Mutating a minibinder against a Sphingomonas DUF3833 protein

The target was a DUF3833 domain-containing protein from Sphingomonas.

Target sequence: MAFVLRYRFMLGERALLCLPLVALIGAAPAQPTLDPLRFFEGRTVSQSTVKIMLKKPYSARSIGQGRIESDGSLTLVQQVLDEGQPAKQRRWRVRRADADSFTAVMTEAVGPVAIDRVGPAYRFRFKMKDGLNVEQWMKPLPGLKAAEMSAKIKKMGVTVAKSEGTIRKIG

Starting binder sequence: SKKERLKKLKDEADEYKDFIDEIIKAAKKADLSDPEDIKEVKEFLKTLKSKRQQIIDEYEKVKDDDDDD

This is the structural model for those sequences.
């Protein structure tokens, strides 16, 4: 959102408002995986470090609440708590497209979010305003109550921001 | 058409130029004194300039193509 107006504020403090949480990182070998609809149902919390080009790294957190709707889709609402920023709300609607893929709409996304299983991990790909392309990875950890996540935001083929962190299921 | 393709290539090169200019402006504002920050910006600009040059080279190739519409 703010990135639209403020990539002059440098590649957007707002692009950094996160790639929360929606990354699913595949488990170690032989671990079963938990698809995004099941993982995000209920309560989740995340903690990440975000690095924007030309800015100091900062801490980002989120608290999510997900509900499976009667049509089988997921509605997920996240409170995004970035160091030094007002709290923000991020909303998702995630639908299964086939056994290994999903599509979603999300507050900051321009157009759909594509979610694909790649081996043990899930890859989220979407665009944000001002030519930003996001690739986010989510790898479930053993026990399937947490996942490692990482993201890169590119503009014109160059990484302008990245994040690394974890997300945990707490309810 | 050739005319449309040339316009698209020119517009793309201009977008890269605008982004390069923006980074240079931001780097001046950020007061880069840390060698690692300076190295990061230099590599970033080198990559963007190379990508822009590839677009310019393609533009010139298309412009010189005798298969005009």
């Amino acid at each position: 959102m703010a990135f639209v107006l403020r990539y002059r504020f440098m590649l957007g403090e707002r692009a950094l408002l996160c790639l929360p949480l929606v990354a699913l990182i595949g488990a170690a070998p032989a671990q079963p995986t938990l698809d995004p609809l099941r993982f995000f149902e209920g309560r989740t919390v995340s903690q990440s470090t975000v690095k924007i080009m030309l800015k100091k790294p900062y801490s980002a957190r989120s608290i999510g609440q997900g509900r499976i709707e009667s049509d089988g889709s997921l509605t997920l609402v996240q409170q995004v708590l970035d160091e030094g920023q007002p709290a923000k709300q991020r909303r998702w609607r995630v639908r299964r497209a086939d056994a290994d893929s999903f599509t979603a709409v999300m507050t900051e996304a321009v157009g759909p979010v594509a979610i694909d299983r790649v081996g043990p991990a899930y890859r989220f790909r979407f665009k944000m305003k001002d030519g930003l392309n996001v690739e986010q990875w989510m790898k479930p950890l053993p026990g399937l109550k947490a996942a490692e996540m990482s993201a890169k935001i590119k503009k014109m083929g160059v990484t302008v921001a990245k994040s690394e962190g974890t997300i945990r299921k707490i309810g | 058409s050739k005319k449309e393709r040339l316009k698209k290539l020119k517009d793309e090169a201009d977008e890269y130029k605008d982004f390069i200019d923006e980074i240079i402006k931001a780097a001046k504002k950020a007061d880069l004194s840390d060698p690692e920050d300076i190295k990061e910006v230099k590599e970033f600009l080198k990559t963007l300039k190379s990508k822009r040059q590839q677009i310019i080279d393609e533009y010139e190739k298309v412009k010189d193509d005798d298969d005009d519409d």

All structures and outcomes here were computed, and none has been tested by experiment.

The first design changed the binder's E to I at position 15 and K to N at position 51. Its predicted binding outcome, compared with the starting sequence, was a loss. E15, in helix 1, had rested against target M156, and binder K51, in helix 2, against target G157. The mutant could not be placed reliably on the target, so its contacts could not be read, and either mutation might have been responsible. The starting sequence remained the running best.

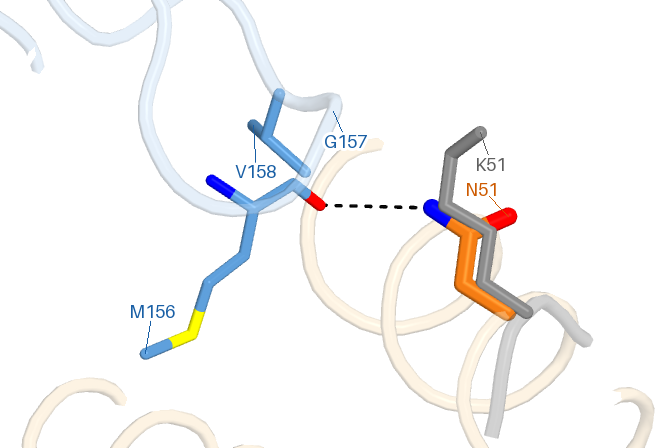
K to N at binder position 51 near target M156, G157 and V158, with the old side chain gray, the new one orange and target residues blue. Dashes in these pictures mark polar contacts in a single prediction; a bond that most other predictions lack is treated as absent in the text.

The next design changed I to V at position 23. Benchmarked against the running best, it ranked lower for predicted binding. I23, in helix 1, had leaned on target M53, and with valine no dependable binding arrangement emerged. Valine is one carbon smaller and may have filled that hydrophobic contact less well in this binder. Isoleucine stayed.

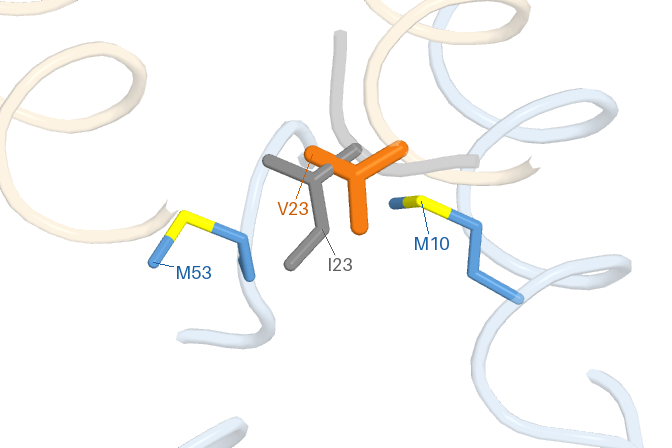
I to V at binder position 23, with target M10 and M53.

Then came E to G at position 15, and the expected effect on affinity was beneficial. Glycine only grazed target M156, where glutamate had made fuller contact, but the binder shifted and its F19 picked up target Y7 and V158. Glycine usually costs a helix some stability, yet removing the side chain may have let a more useful neighbor settle in. This became the running best.

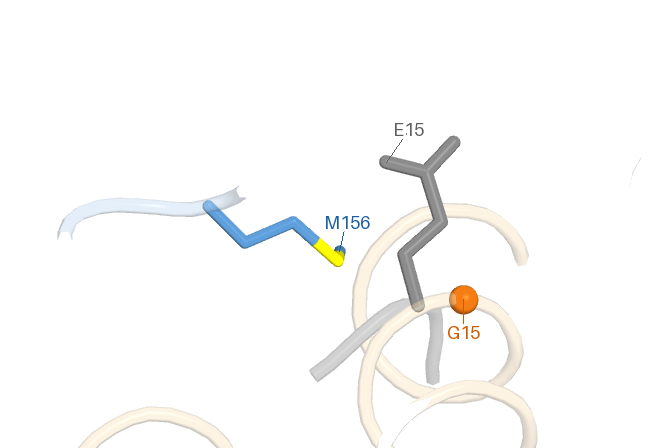
E to G at binder position 15, with target M156.

Changing G to I at position 15 gave a predicted loss in binding relative to the running best. The faint contact with target M156 gave way to an uncertain placement of the whole binder. Isoleucine might seem a natural partner for methionine, but its branched bulk probably took up room needed for a close approach. Glycine was retained.

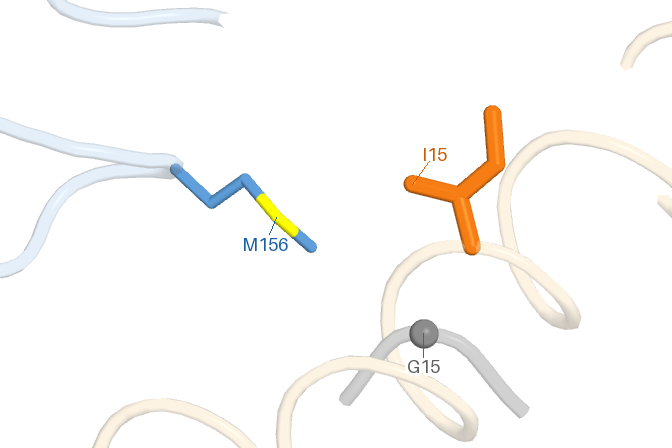
G to I at binder position 15, with target M156.

A design with F to Y at position 44 ranked higher than the running best for predicted binding. F44, in helix 2, had lain against target M53 and T159. Tyrosine kept both, added V158 and formed a hydrogen bond to the backbone of T159. Its hydroxyl plausibly supplied a polar anchor on that strand while the ring preserved the hydrophobic contact. Elsewhere, binder D37 gained a salt bridge to target K51, and binder F19 left target Y7. The mutation was carried forward.

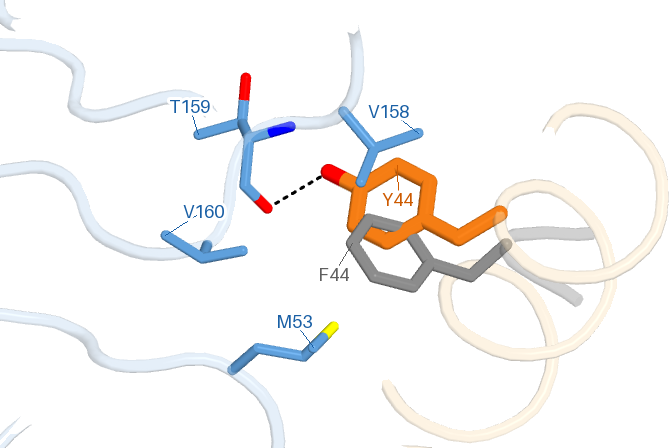
F to Y at binder position 44, with target M53, V158, T159 and V160.

The following design combined E to Q at position 22, I to Y at position 23 and K to R at position 51. The expected effect on affinity was strongly detrimental. Binder E22 had brushed target R8, M10, L11 and K155, I23 had sat against target M53, and binder K51 had skimmed target M156. No trustworthy complex was obtained for the mutant. A large tyrosine may have crowded M53, but its effect could not be separated from the others, and none was kept.

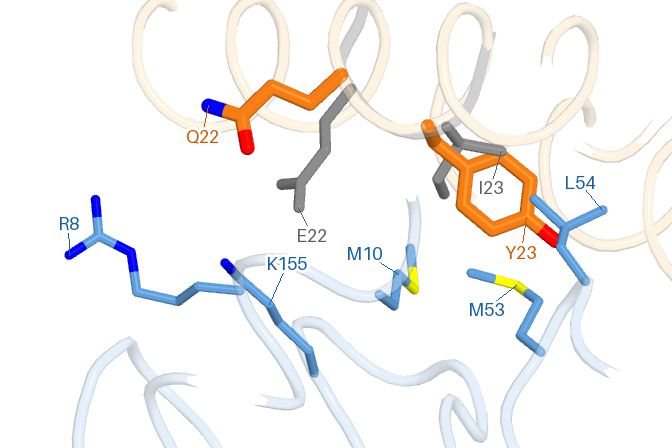
E to Q at binder position 22 and I to Y at position 23, overlaid on the earlier design's pose, with target R8, M10, M53, L54 and K155.

For E to D at position 22, the predicted binding outcome against the running best was a wash. The shorter aspartate gave up glutamate's glancing contacts with target R8, M10, L11 and K155, and binder T47 lost target V158. Those contacts apparently contributed little at this stage. The running best kept E22.

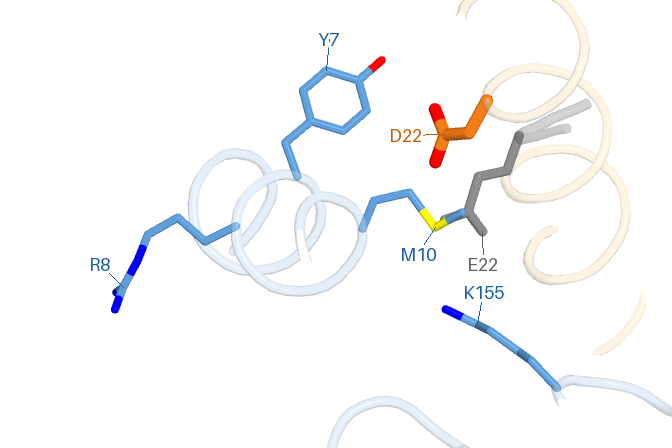
E to D at binder position 22, with target Y7, R8, M10 and K155.

Another design changed Y to M at position 16, F to Y at position 19 and A to V at position 27. It ranked far below the running best for predicted binding. All lay in helix 1, where Y16 had met target M156, A27 had met L54, and F19 had nestled among K155, M156, V158 and V160. The mutant's position on the target was unresolved. A hydroxyl in the largely nonpolar surroundings of F19 was one possible cause, though the other mutations could also have contributed. All were discarded.

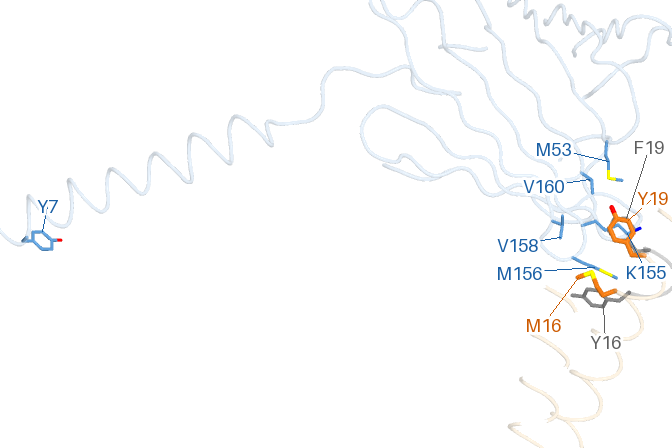
F to Y at binder position 19 and Y to M at position 16, with target Y7, M53, K155, M156, V158 and V160.

Pairing G to F at position 15 with F to I at position 19 was expected to be very detrimental to affinity. G15 had only just reached target M156, while F19 had spanned K155, M156, V158 and V160, and the mutant had no reliable docking arrangement. It both added bulk where isoleucine had fared poorly and removed a broad, flat ring, so either change could have hurt. The running best stood.

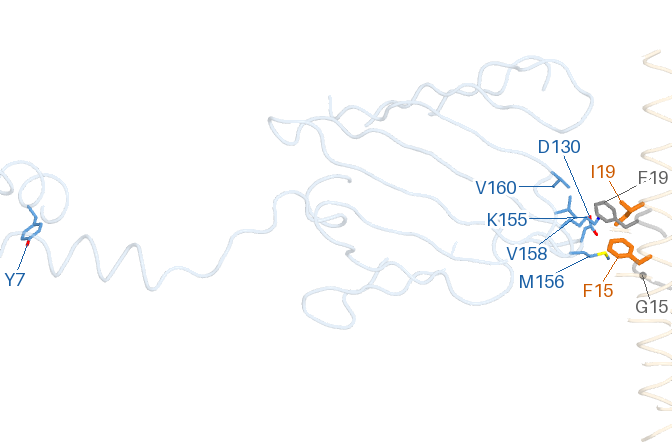
F to I at binder position 19 and G to F at position 15, with target Y7, D130, K155, M156, V158 and V160.

I to V at position 23 was tried again, now alongside G15 and Y44, and the predicted binding outcome was a loss against the running best. This time the contacts could be read. Where isoleucine had pressed against target M53, valine made only light contact with M53 and L54, consistent with too short a reach in this arrangement. I23 stayed.

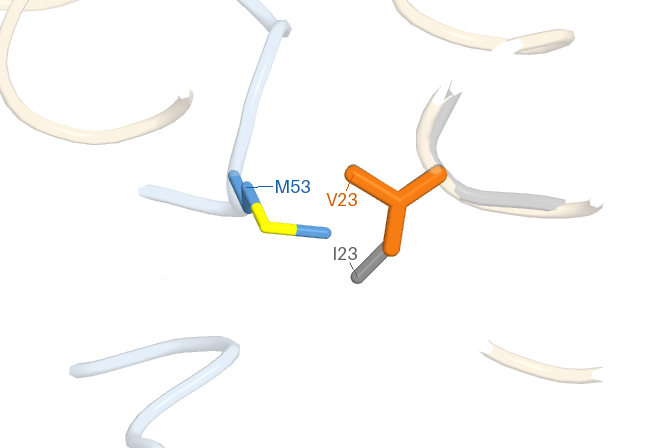
I to V at binder position 23, with target M53.

A design with A to L at position 30 and E to K at position 58 ranked above the running best for predicted binding. Position 30, in the loop between the helices, actually touched target L54 more lightly as leucine, and position 58, in helix 2, had no lasting target contact either way. The binder shifted, however. Its Y16 gained a hydrogen bond to the backbone of target M156, F19 reached target M53, and I23 reached target L54. In exchange, the salt bridge from binder D37 to target K51 disappeared, as did the packing of binder Y44 against T159 and binder T47 against V158. The gain may have come from this reseating, which could not be assigned to either mutation. Both were carried forward.

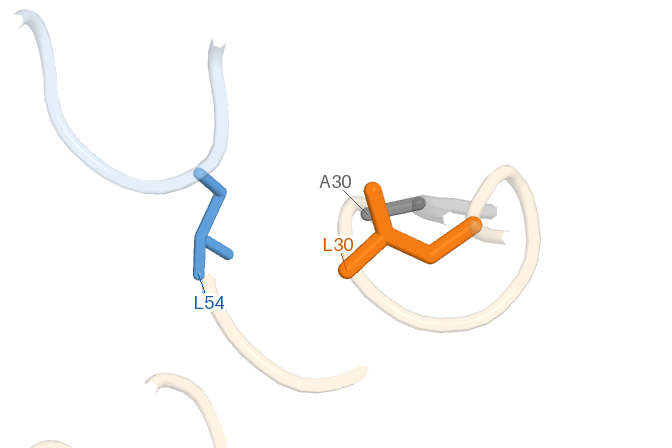
A to L at binder position 30, with target L54.

Next were F to H at position 19 and Y to R at position 44, whose expected effect on affinity was severely detrimental. F19 had contacted target M53, K155 and V160, while Y44 had covered M53 and V158 and hydrogen bonded to the T159 backbone. No credible placement was found afterward. Putting polar or charged groups at both positions probably undermined the hydrophobic center of the interface, though their shares of the loss were unknown. Neither was kept.

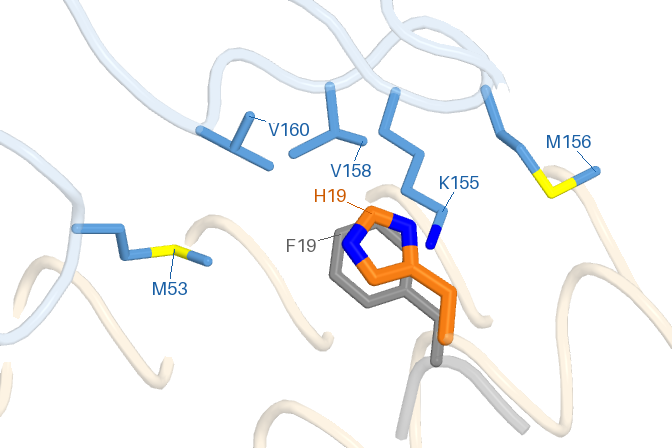
F to H at binder position 19, with target M53, K155, M156, V158 and V160.

With F to Y at position 19 alone, the predicted binding outcome was a large loss against the running best. Phenylalanine's contacts with target M53, K155 and V160 gave way to an unresolved complex. The added hydroxyl likely lacked room or a hydrogen bonding partner here, whereas the same substitution at position 44 had found the target backbone. F19 remained.

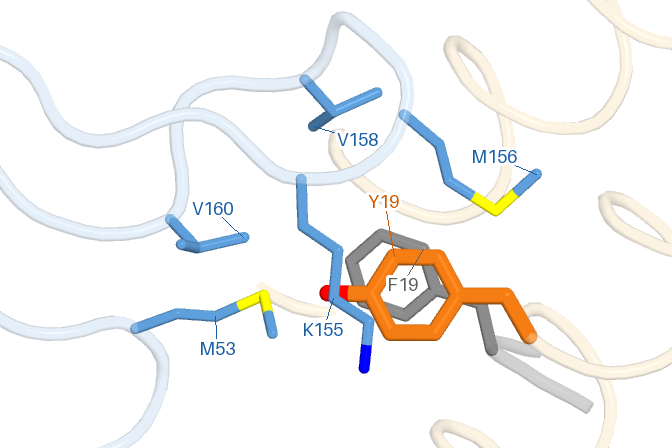
F to Y at binder position 19, with target M53, K155, M156, V158 and V160.

The design with F to Q at position 19 ranked far lower than the running best for predicted binding. Glutamine held no persistent contact with the target, abandoning M53, K155 and V160, and the binder adopted a different pose. A flexible polar side chain presumably could not replace a nonpolar ring that had helped hold the binder in place. The mutation was dropped.

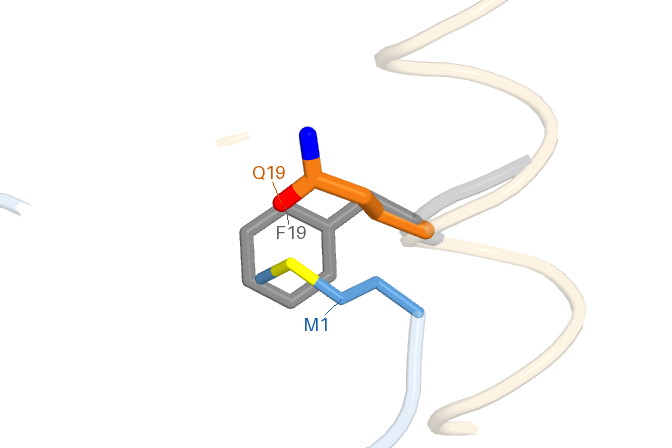
F to Q at binder position 19, with the old binder overlaid on the new pose and target M1 drawn.

The next design combined K to A at position 17, I to V at position 23 and E to D at position 36. The expected effect on affinity was beneficial. Positions 17 and 36 made no sustained target contact before or after, and V23 kept target M53 while giving up L54, so the contacts did not explain the gain. Valine alone had twice been unfavorable. It may have been better tolerated after the binder shifted, or the other mutations may have outweighed its cost. The combination became the running best.

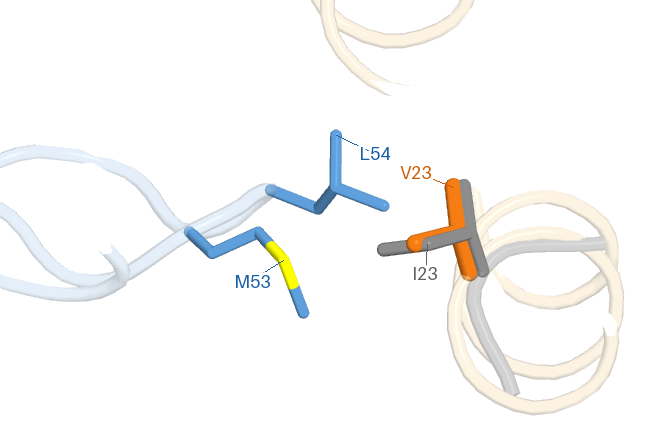
I to V at binder position 23, with target M53 and L54.

For D to E at position 66, the predicted binding outcome was a wash. Neither side chain engaged the target from the binder's acidic tail, and the charge was unchanged, so little difference was to be expected. The running best kept D66.

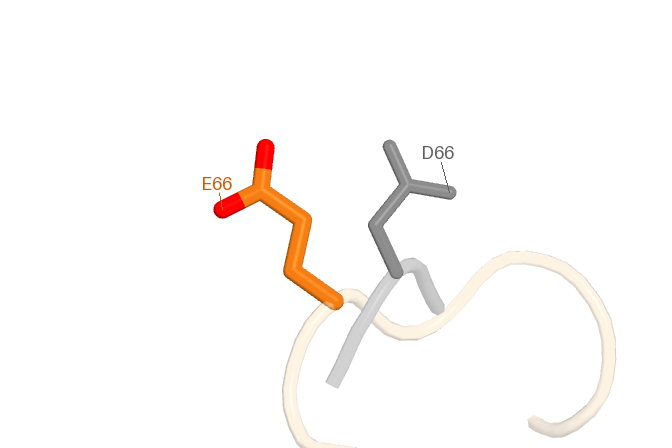
D to E at binder position 66, with no target residue near enough to draw.

A design with E to A at position 12 and E to N at position 40 ranked far below the running best for predicted binding. Position 12 grazed target M156 both before and after. E40, in helix 2, had formed a salt bridge with target K51, hydrogen bonded to the backbone of L54 and rested against that leucine. The shorter, neutral asparagine retained only a slight touch on L54. The lost charge and reach were the likelier cause, although the mutations were not tested separately. Neither was adopted.

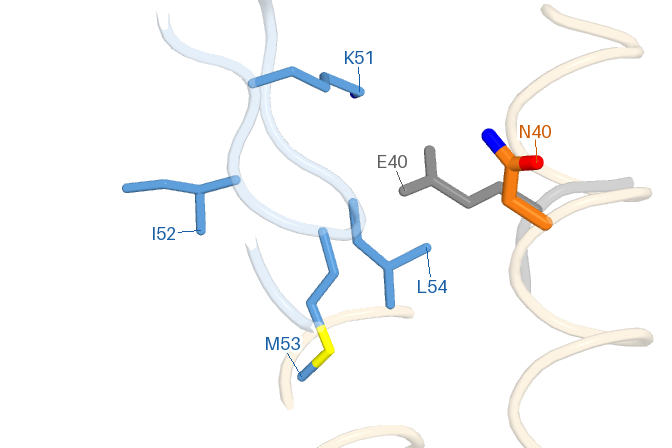
E to N at binder position 40, with target K51, I52, M53 and L54.

The best design overall therefore carried G15, A17, V23, L30, D36, Y44 and K58. It ranked far above the start for predicted binding, and its interface was modelled with confidence.

Final binder sequence: SKKERLKKLKDEADGYADFIDEVIKAAKKLDLSDPDDIKEVKEYLKTLKSKRQQIIDKYEKVKDDDDDD

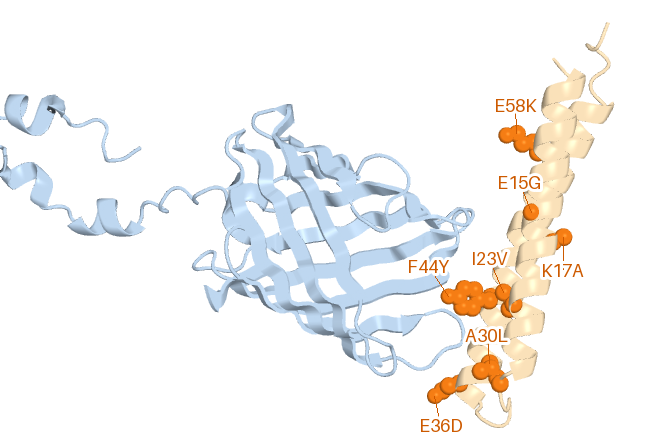
The whole final complex, with the target pale blue, the binder pale orange and side chains that differ from the start as orange spheres.

The predictions favor a binder that covers the target's hydrophobic loop residues M53, L54 and M156 and the nearby strand residues V158 and V160. At the center, they favor phenylalanine at binder position 19, which in the final design contacted M53, K155, M156, V158 and V160, and tyrosine at position 44, which lay against M53 and V158 and hydrogen bonded to the T159 backbone. Position 23 appears to suit a modest aliphatic side chain against M53, with the choice of isoleucine or valine possibly depending on the rest of the binder. Binder A26, L30 and V41 against target L54, and binder L48 and K51 against target V158, completed the packing, though none was tested alone.

Around that center, the predictions favor glutamate at position 40, reaching target K51 and the L54 backbone. Binder Y16 also hydrogen bonded to the M156 backbone, and binder E22 ended up in a salt bridge with target K155, although aspartate there had made little difference earlier. Position 15 did best with no side chain at all. The changes to avoid, on these predictions, are bulk at position 15, replacing F19 even with tyrosine, and probably a shorter, uncharged residue at position 40.